Reshaping a nanobody against a stress-response A/B barrel protein

The target is a stress-response A/B barrel domain-containing protein from Actinomycetes, possibly one domain of a longer chain. Its site is mostly helical and mixes charged, polar and hydrophobic side chains. All structures here are predicted, and every verdict on binding is computed from them rather than measured.

The target sequence is: MTIRHIVLFKLKSGIEPDDPRVLSAMAMSRSHGKHIDEIQEWWAGPDVSRRDISYDFAVEGVFADMDAVARYAVHAHHQQGVALWRELATWVVVDLDERFAAQETD

The starting binder, a 117-residue nanobody, is: QVQLQESGGGLVQPGGSLRLSCAASGSIFSIKDMGWYRQAPGKQREPVAISLSGGVLFYAEPVKGRFTISRDNAQNKVYLQMNSLKPEDTAVYYCWLLFRGSSKGSWGQGTQVTVSS

Structure prediction before any mutation:
């Protein structure tokens, strides 16, 4: 079951989007796609809407299955990203069956 | 009140080395987090190297293996050793420090590094 993995990051109180640590964390997260073989497709970027309900940064990846997501989660390159984000943001995750990505339904 | 001053920039040939220093005045608190950032003409400021408390390090891909961030906690100084310099490393380099007890970090004034034959 192909998985679309989506993560939304919200900066903690007092952390600004231009904080140098945030810039480094975003750069690290953006680079996961070329360093982690389990990732089939990768997108990462900052929020541009700046609405009250908006998060600040997002990543989106496609994986072959949940076992691939699990290997990505413990991958050293991903864990460096987690370490950079740990004091800067909180985040929420959803893992979707790829068939829900606006594909033709049965 | 905290003032940061970079030094050690200048003109160097490709393949050369420079060591940047960042000295803080106006604060006696220890450094929590630190980093080096650079800005080339017409480009946005980008991360080069960052060291967070707990030993967390980040190096940007173009500098990995060539640059090393370090600190002297007794003197409240931070360093960037730059080896195997390339023309694309030409930029103004800024240090950034966050001191314990502060909610906001401080930027240095920047030092020019020019790599040209």
């Amino acid at each position: 079951m192909t998985i679309r993995h989506i993560v939304l990051f919200k900066l903690k109180s007092g952390i600004e989007p231009d904080d140098p640590r945030v810039l480094s964390a975003m750069a690290m997260s953006r680079s996961h796609g070329k360093h982690i073989d389990e990732i089939q497709e990768w997108w990462a970027g900052p929020d541009v809407s700046r609405r009250d309900i908006s998060y600040d940064f997002a990543v989106e990846g496609v994986f072959a299955d949940m076992d691939a997501v699990a290997r990505y989660a413990v991958h050293a390159h991903h864990q460096q990203g987690v370490a950079l984000w740990r004091e800067l943001a909180t985040w929420v995750v959803v893992d979707l069956d790829e068939r829900f990505a606006a594909q033709e339904t049965d | 009140q905290v003032q940061l001053q970079e030094s050690g920039g200048g003109l160097v040939q490709p393949g050369g080395s420079l060591r940047l220093s960042c000295a803080a005045s106006g604060s006696i608190f220890s450094i929590k987090d630190m980093g080096w950032y650079r800005q080339a003409p017409g480009k946005q400021r980008e991360p080069v190297a960052i060291s967070l408390s707990g030993g967390v390090l980040f190096y940007a891909e173009p500098v990995k293996g060539r640059f090393t961030i370090s600190r002297d906690n007794a003197q409240n100084k931070v360093y960037l050793q730059m080896n195997s310099l390339k023309p694309e490393d030409t930029a103004v380099y800024y240090c950034w420090l966050l001191f314990r007890g502060s909610s906001k970090g401080s930027w240095g004034q920047g030092t020019q590094v020019t790599v040209s034959s």

Numbering runs sequentially along each chain, without an antibody scheme. The site spans target residues D19 to H35 and H77 to E87. Each round makes replacements in the reference, the best design so far, and is compared with it.

Round 1 pairs D33N with F58L. Binder D33, in CDR1, forms a salt bridge with target R21, while F58, in CDR2, rests against target S24, M28 and L84. These replacements greatly loosen the predicted grip. No reliable bound arrangement emerges, and either the lost charge or the lost ring could be responsible.

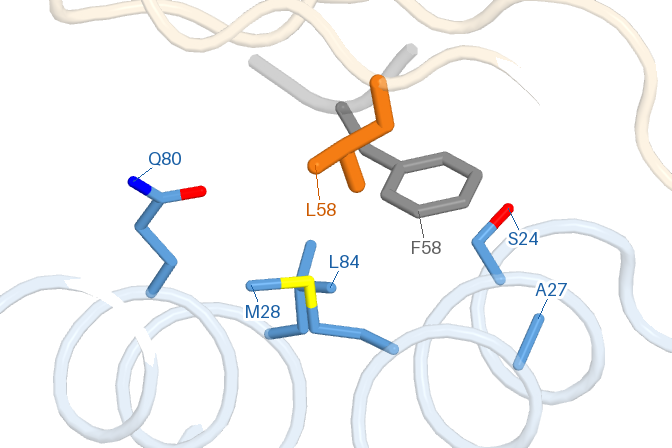
F58L near target S24, M28 and L84, with the old side chain gray, the new one orange and target residues blue. Throughout, dashed lines are the polar contacts of just the one model drawn; some don't hold up in repeat predictions, and the text doesn't count them.

Round 2 tries D33G and F58M at the same salt bridge and ring. In this model, they appear to leave the binder far worse at binding. Its placement is again uncertain. Glycine cannot pair with R21, and methionine lacks a flat face, but their effects cannot be separated.

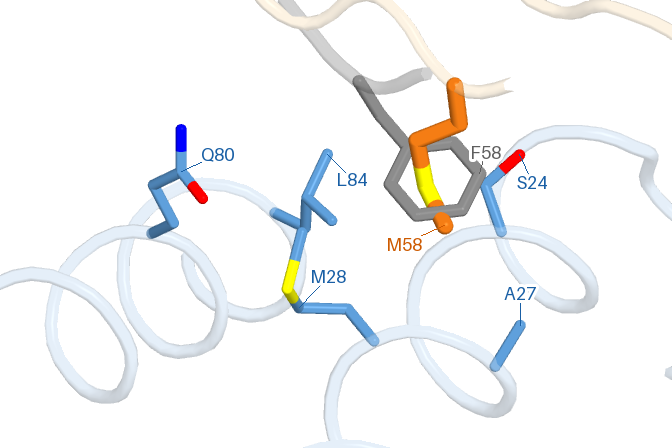
F58M near target S24, M28 and L84.

Round 3 combines I50M in CDR2 with W96D in CDR3. Binder I50 touches target R21 and S24, and W96 lies against P20 and R21. Predicted binding worsens sharply, leaving no dependable pose. Exchanging a broad ring for a small acid plausibly removes packing, though methionine may contribute.

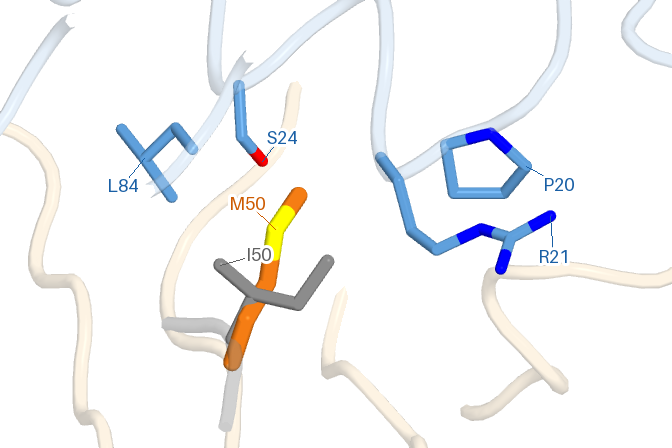
I50M overlaid on the reference pose, near target P20, R21 and S24.

Round 4 tests L98F in CDR3, where the leucine only grazes target R21. This presumably makes the binder inferior to the reference. The phenylalanine does settle against R21, so the added contact does not explain the decline.

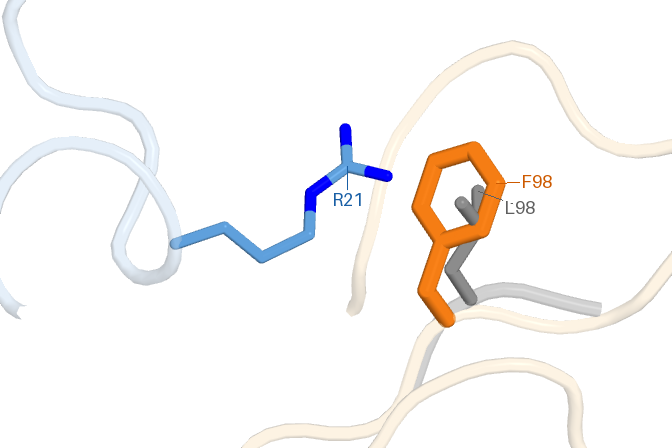
L98F beside target R21.

Round 5 makes F58L alone, replacing the ring that meets target S24, M28 and L84. Grafting it onto the reference greatly weakens the modelled grip, and no convincing complex forms. This replacement is thus damaging even with D33 intact, perhaps because branched leucine fits the space poorly.

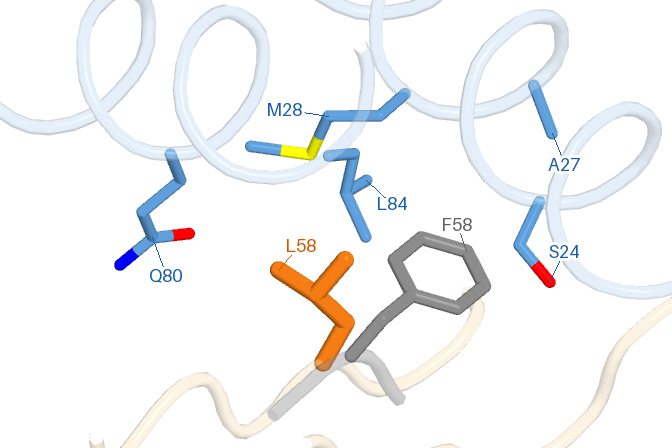
F58L near target S24, M28 and L84.

Round 6 introduces G54S at a CDR2 glycine with no lasting target contact. With it applied, binding is presumably maintained. The serine hydrogen-bonds to target E87, but brings no clear gain, and the reference stays.

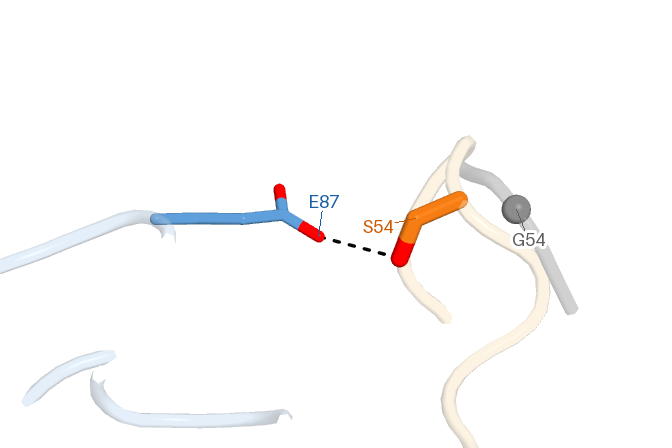
G54S beside target E87.

Round 7 combines D33R with L52I. Binder D33 pairs with target R21, and L52, in CDR2, touches R21 and L84. The predicted grip is thereby much loosened, with no trustworthy pose. An arginine facing R21 probably turns attraction into repulsion, although isoleucine may also fit badly.

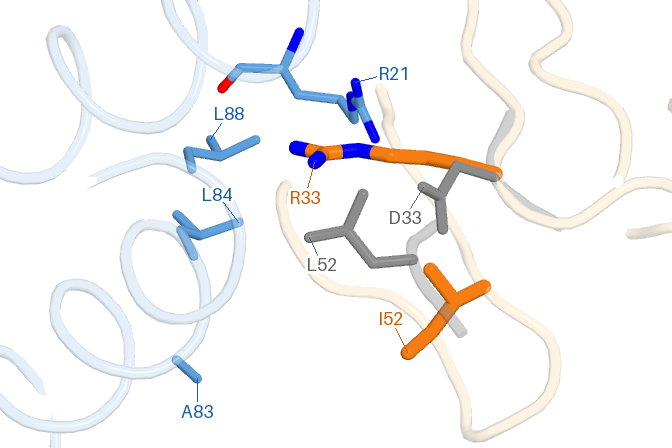
D33R and L52I overlaid on the reference pose, near target R21 and L84.

Round 8 joins F58N to L98F, replacing the ring on target S24, M28 and L84 and the leucine that skims R21. In this model, the pair appears to leave the binder better at binding, and it becomes the reference.

N58 keeps only the L84 contact, and F98 leans on R21. Elsewhere, binder framework residue P47 gains target A27, framework E61 gains a hydrogen bond to target H77, and binder V56 loses L84. Since L98F alone hurts, F58N makes the difference on this background, perhaps by letting the framework settle closer.

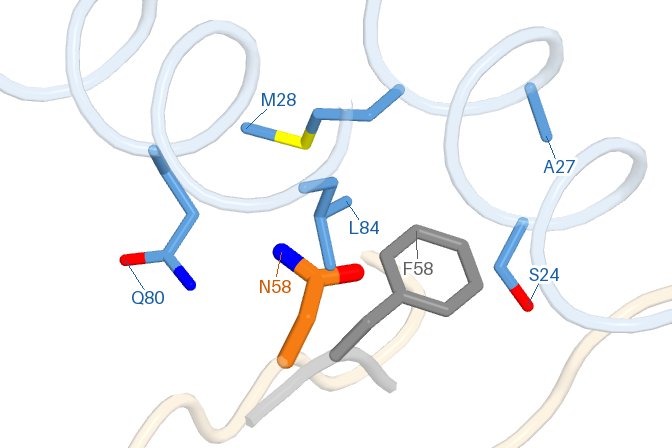
F58N near target S24, M28, Q80 and L84.

Round 9 tries I50P and L52F, at binder residues that both touch target R21 and also meet S24 and L84, respectively. Computed binding worsens greatly, and the binder finds no assured position. Proline may distort the backbone, or phenylalanine may crowd the site.

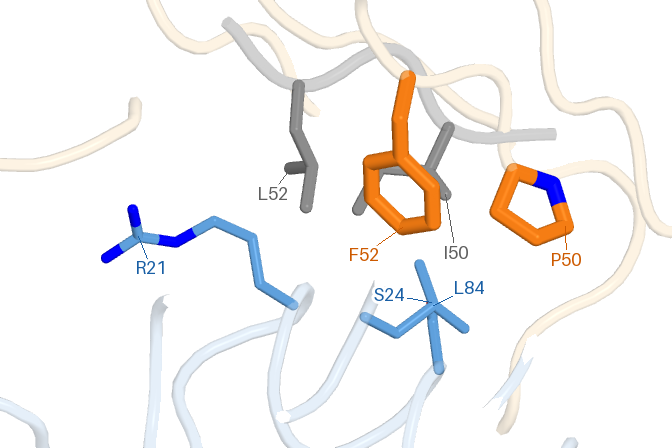
I50P and L52F near target R21, S24 and L84.

Round 10 makes N58Q, lengthening the amide that rests on target L84. This presumably makes the binder far inferior to the reference. No reliable pose remains. With the same chemical group and just one more carbon, the result suggests that exact shape matters here.

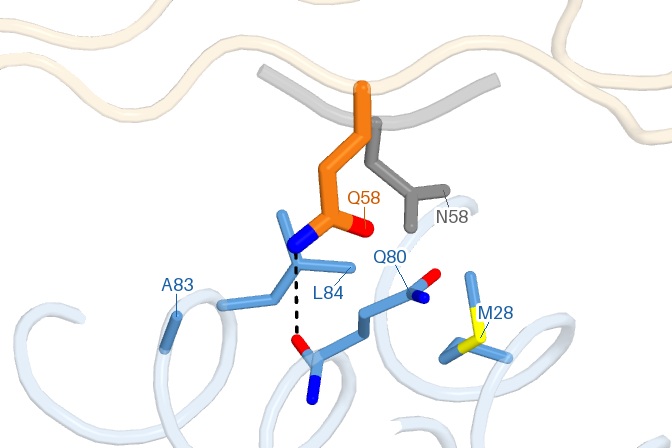
N58Q near target M28, Q80 and L84.

Round 11 pairs K32R with D33S in CDR1. Binder K32 sits near the like-charged target R21, with which D33 forms its salt bridge. Grafting these onto the reference severely loosens the predicted grip, and the pose becomes doubtful. The pair leaves two positive charges close together without the acid, a likely cause.

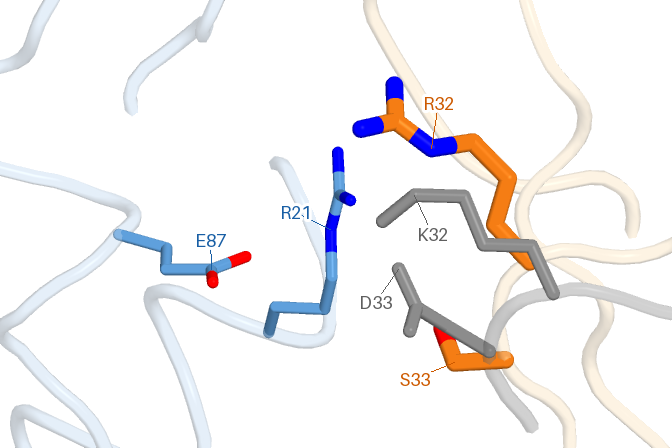
K32R and D33S overlaid on the reference pose, near target R21 and E87.

Round 12 combines L52I and N58D. Both original residues touch target L84, and L52 also meets R21. With these applied, binding is presumably much reduced, and no credible complex appears. A charge beside hydrophobic L84 could be costly, as could the shifted branch of isoleucine.

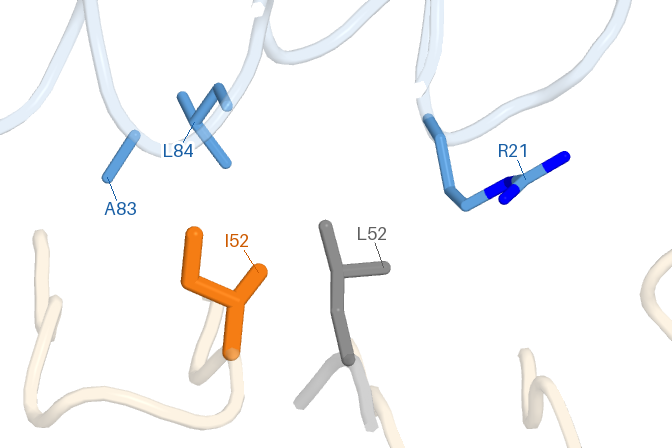
L52I near target R21, A83 and L84.

Round 13 puts L52K and N58S at those same contacts with target R21 and L84. The modelled grip is thereby greatly loosened, and the placement is unresolved. Lysine may repel R21, while serine may be too short for L84.

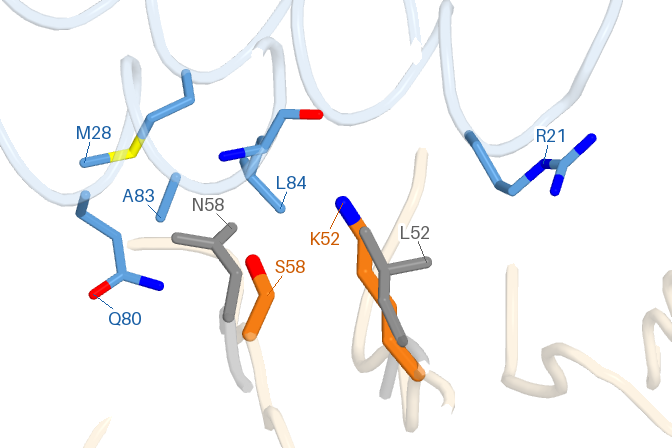
L52K and N58S overlaid on the reference pose, near target R21 and L84.

Round 14 tests M34V in CDR1 with L57I in CDR2. Binder M34 has no regular target contact, and the backbone of L57 hydrogen-bonds to target Q80. In this model, the pair appears to improve binding, and it is carried forward.

V34 still makes no steady contact, and I57 only brushes Q80, so these contacts do not explain the gain. Both new side chains branch close to the backbone and might steady the binding surface, but neither can be credited alone.

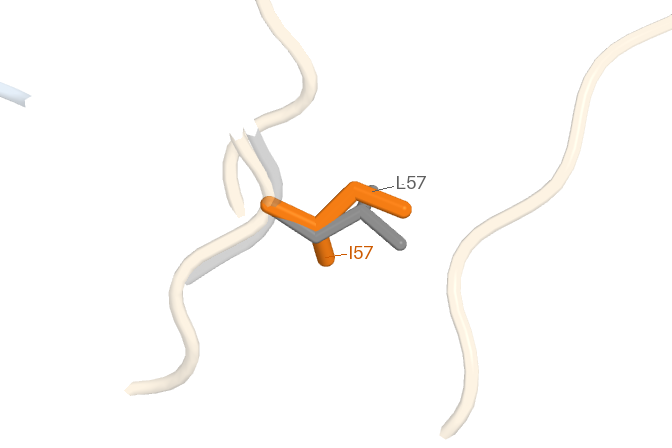
L57I, with no target residue close enough to be drawn.

Round 15 makes I50L, where the isoleucine meets target R21 and S24. Predicted binding holds, and the reference is kept. Leucine retains R21 but loses S24, and a hydrogen bond that the reference makes between binder N58 and target Q80 disappears. Similar hydrophobic bulk against R21 seems sufficient.

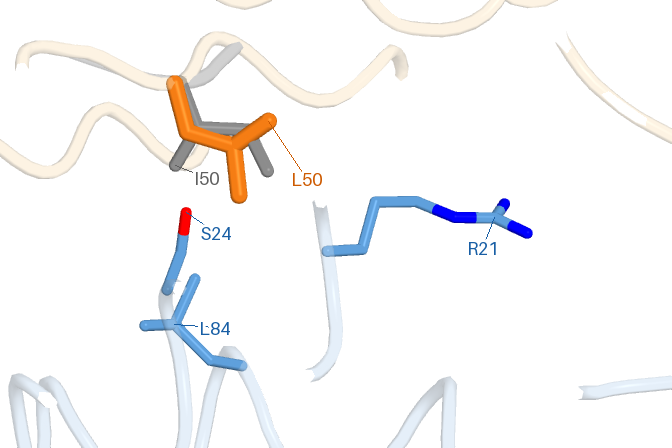
I50L near target R21, S24 and L84.

Round 16 combines I50T and I57Y. Binder I50 lies against target R21 and S24, while I57 scarcely reaches Q80. The pair presumably makes the binder far inferior to the reference, with no dependable pose. Threonine may offer too little hydrophobic surface, or tyrosine may disturb CDR2.

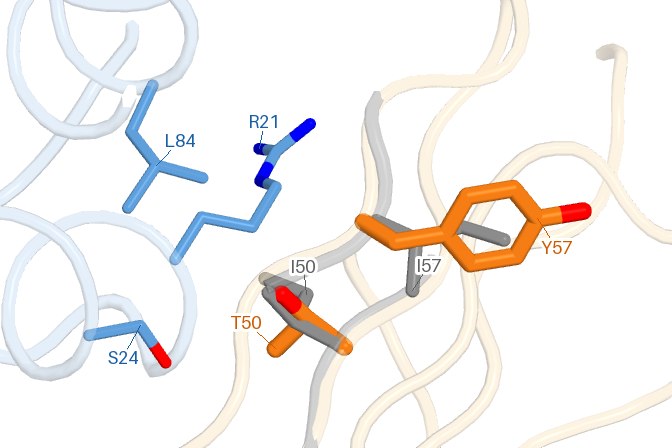
I50T and I57Y overlaid on the reference pose, near target R21, S24 and L84.

Round 17 tests W96Y, replacing the tryptophan that spans target P20 and R21. Grafting it onto the reference greatly loosens the computed grip. Tyrosine keeps P20 but loses R21, suggesting that this position needs the breadth of the double ring.

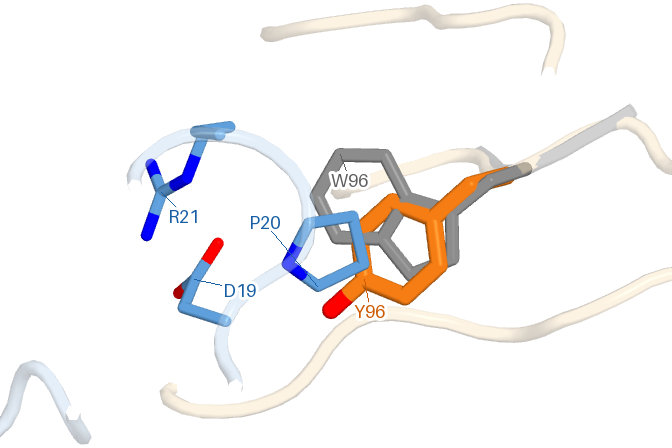
W96Y near target D19, P20 and R21.

Round 18 returns to G54S, the glycine still lacking a steady target contact. With it applied, binding is presumably enhanced, and this design becomes the reference. S54 hydrogen-bonds to target E87, while the bond from binder N58 to target Q80 is lost. The same serine bond brings no clear gain in round 6, so its value probably depends on the intervening replacements.

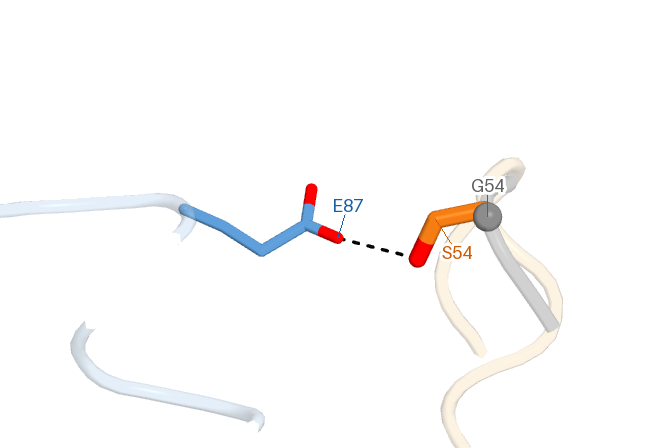
G54S beside target E87.

Round 19 pairs L52Q with S54M. Binder L52 now touches target R21 and E87, and S54 hydrogen-bonds to E87. The predicted grip is thereby much loosened, and no convincing pose survives. Methionine lacks the hydroxyl, and glutamine makes a hydrophobic contact polar, so either could be the cause.

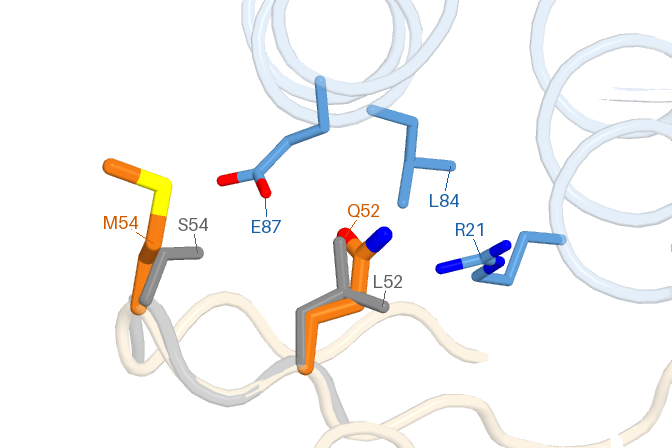
L52Q and S54M overlaid on the reference pose, near target R21, L84 and E87.

The best design overall comes from round 18 and carries M34V, G54S, L57I, F58N and L98F. It is predicted to bind far better than the start, with a confidently modelled interface.

Its sequence is: QVQLQESGGGLVQPGGSLRLSCAASGSIFSIKDVGWYRQAPGKQREPVAISLSSGVINYAEPVKGRFTISRDNAQNKVYLQMNSLKPEDTAVYYCWLFFRGSSKGSWGQGTQVTVSS

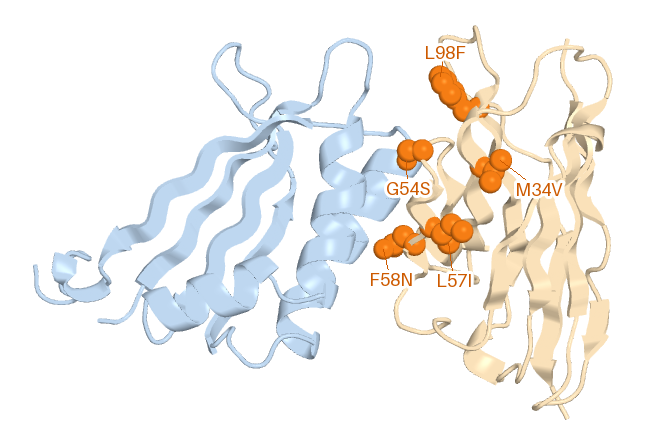
The final complex, with the target pale blue, the binder pale orange and side chains that differ from the start as orange spheres.

The predictions favor a binder that surrounds target R21 with an acid at position 33, branched hydrophobic side chains at 50 and 52, and a tryptophan at 96 that also covers P20. Leucine can stand in for isoleucine at 50. Support for D33 and L52 is less direct, since neither is ever replaced alone.

Along the other helix, they favor asparagine at binder position 58 against target L84, tested only alongside F98, and serine at 54 for target E87 once the other replacements, including V34 and I57, are present. The framework also carries the modelled interface: binder Y37 and W107 meet target P20, P47 covers L23, S24 and A27, E61 hydrogen-bonds to H35 and H77, and K64 to Q80.

The predictions argue against a smaller ring at 96, leucine or glutamine at 58, and probably removing the acid or adding positive charge near R21. They also warn against judging a replacement by its new contact alone, because the same contact can accompany different outcomes in different backgrounds.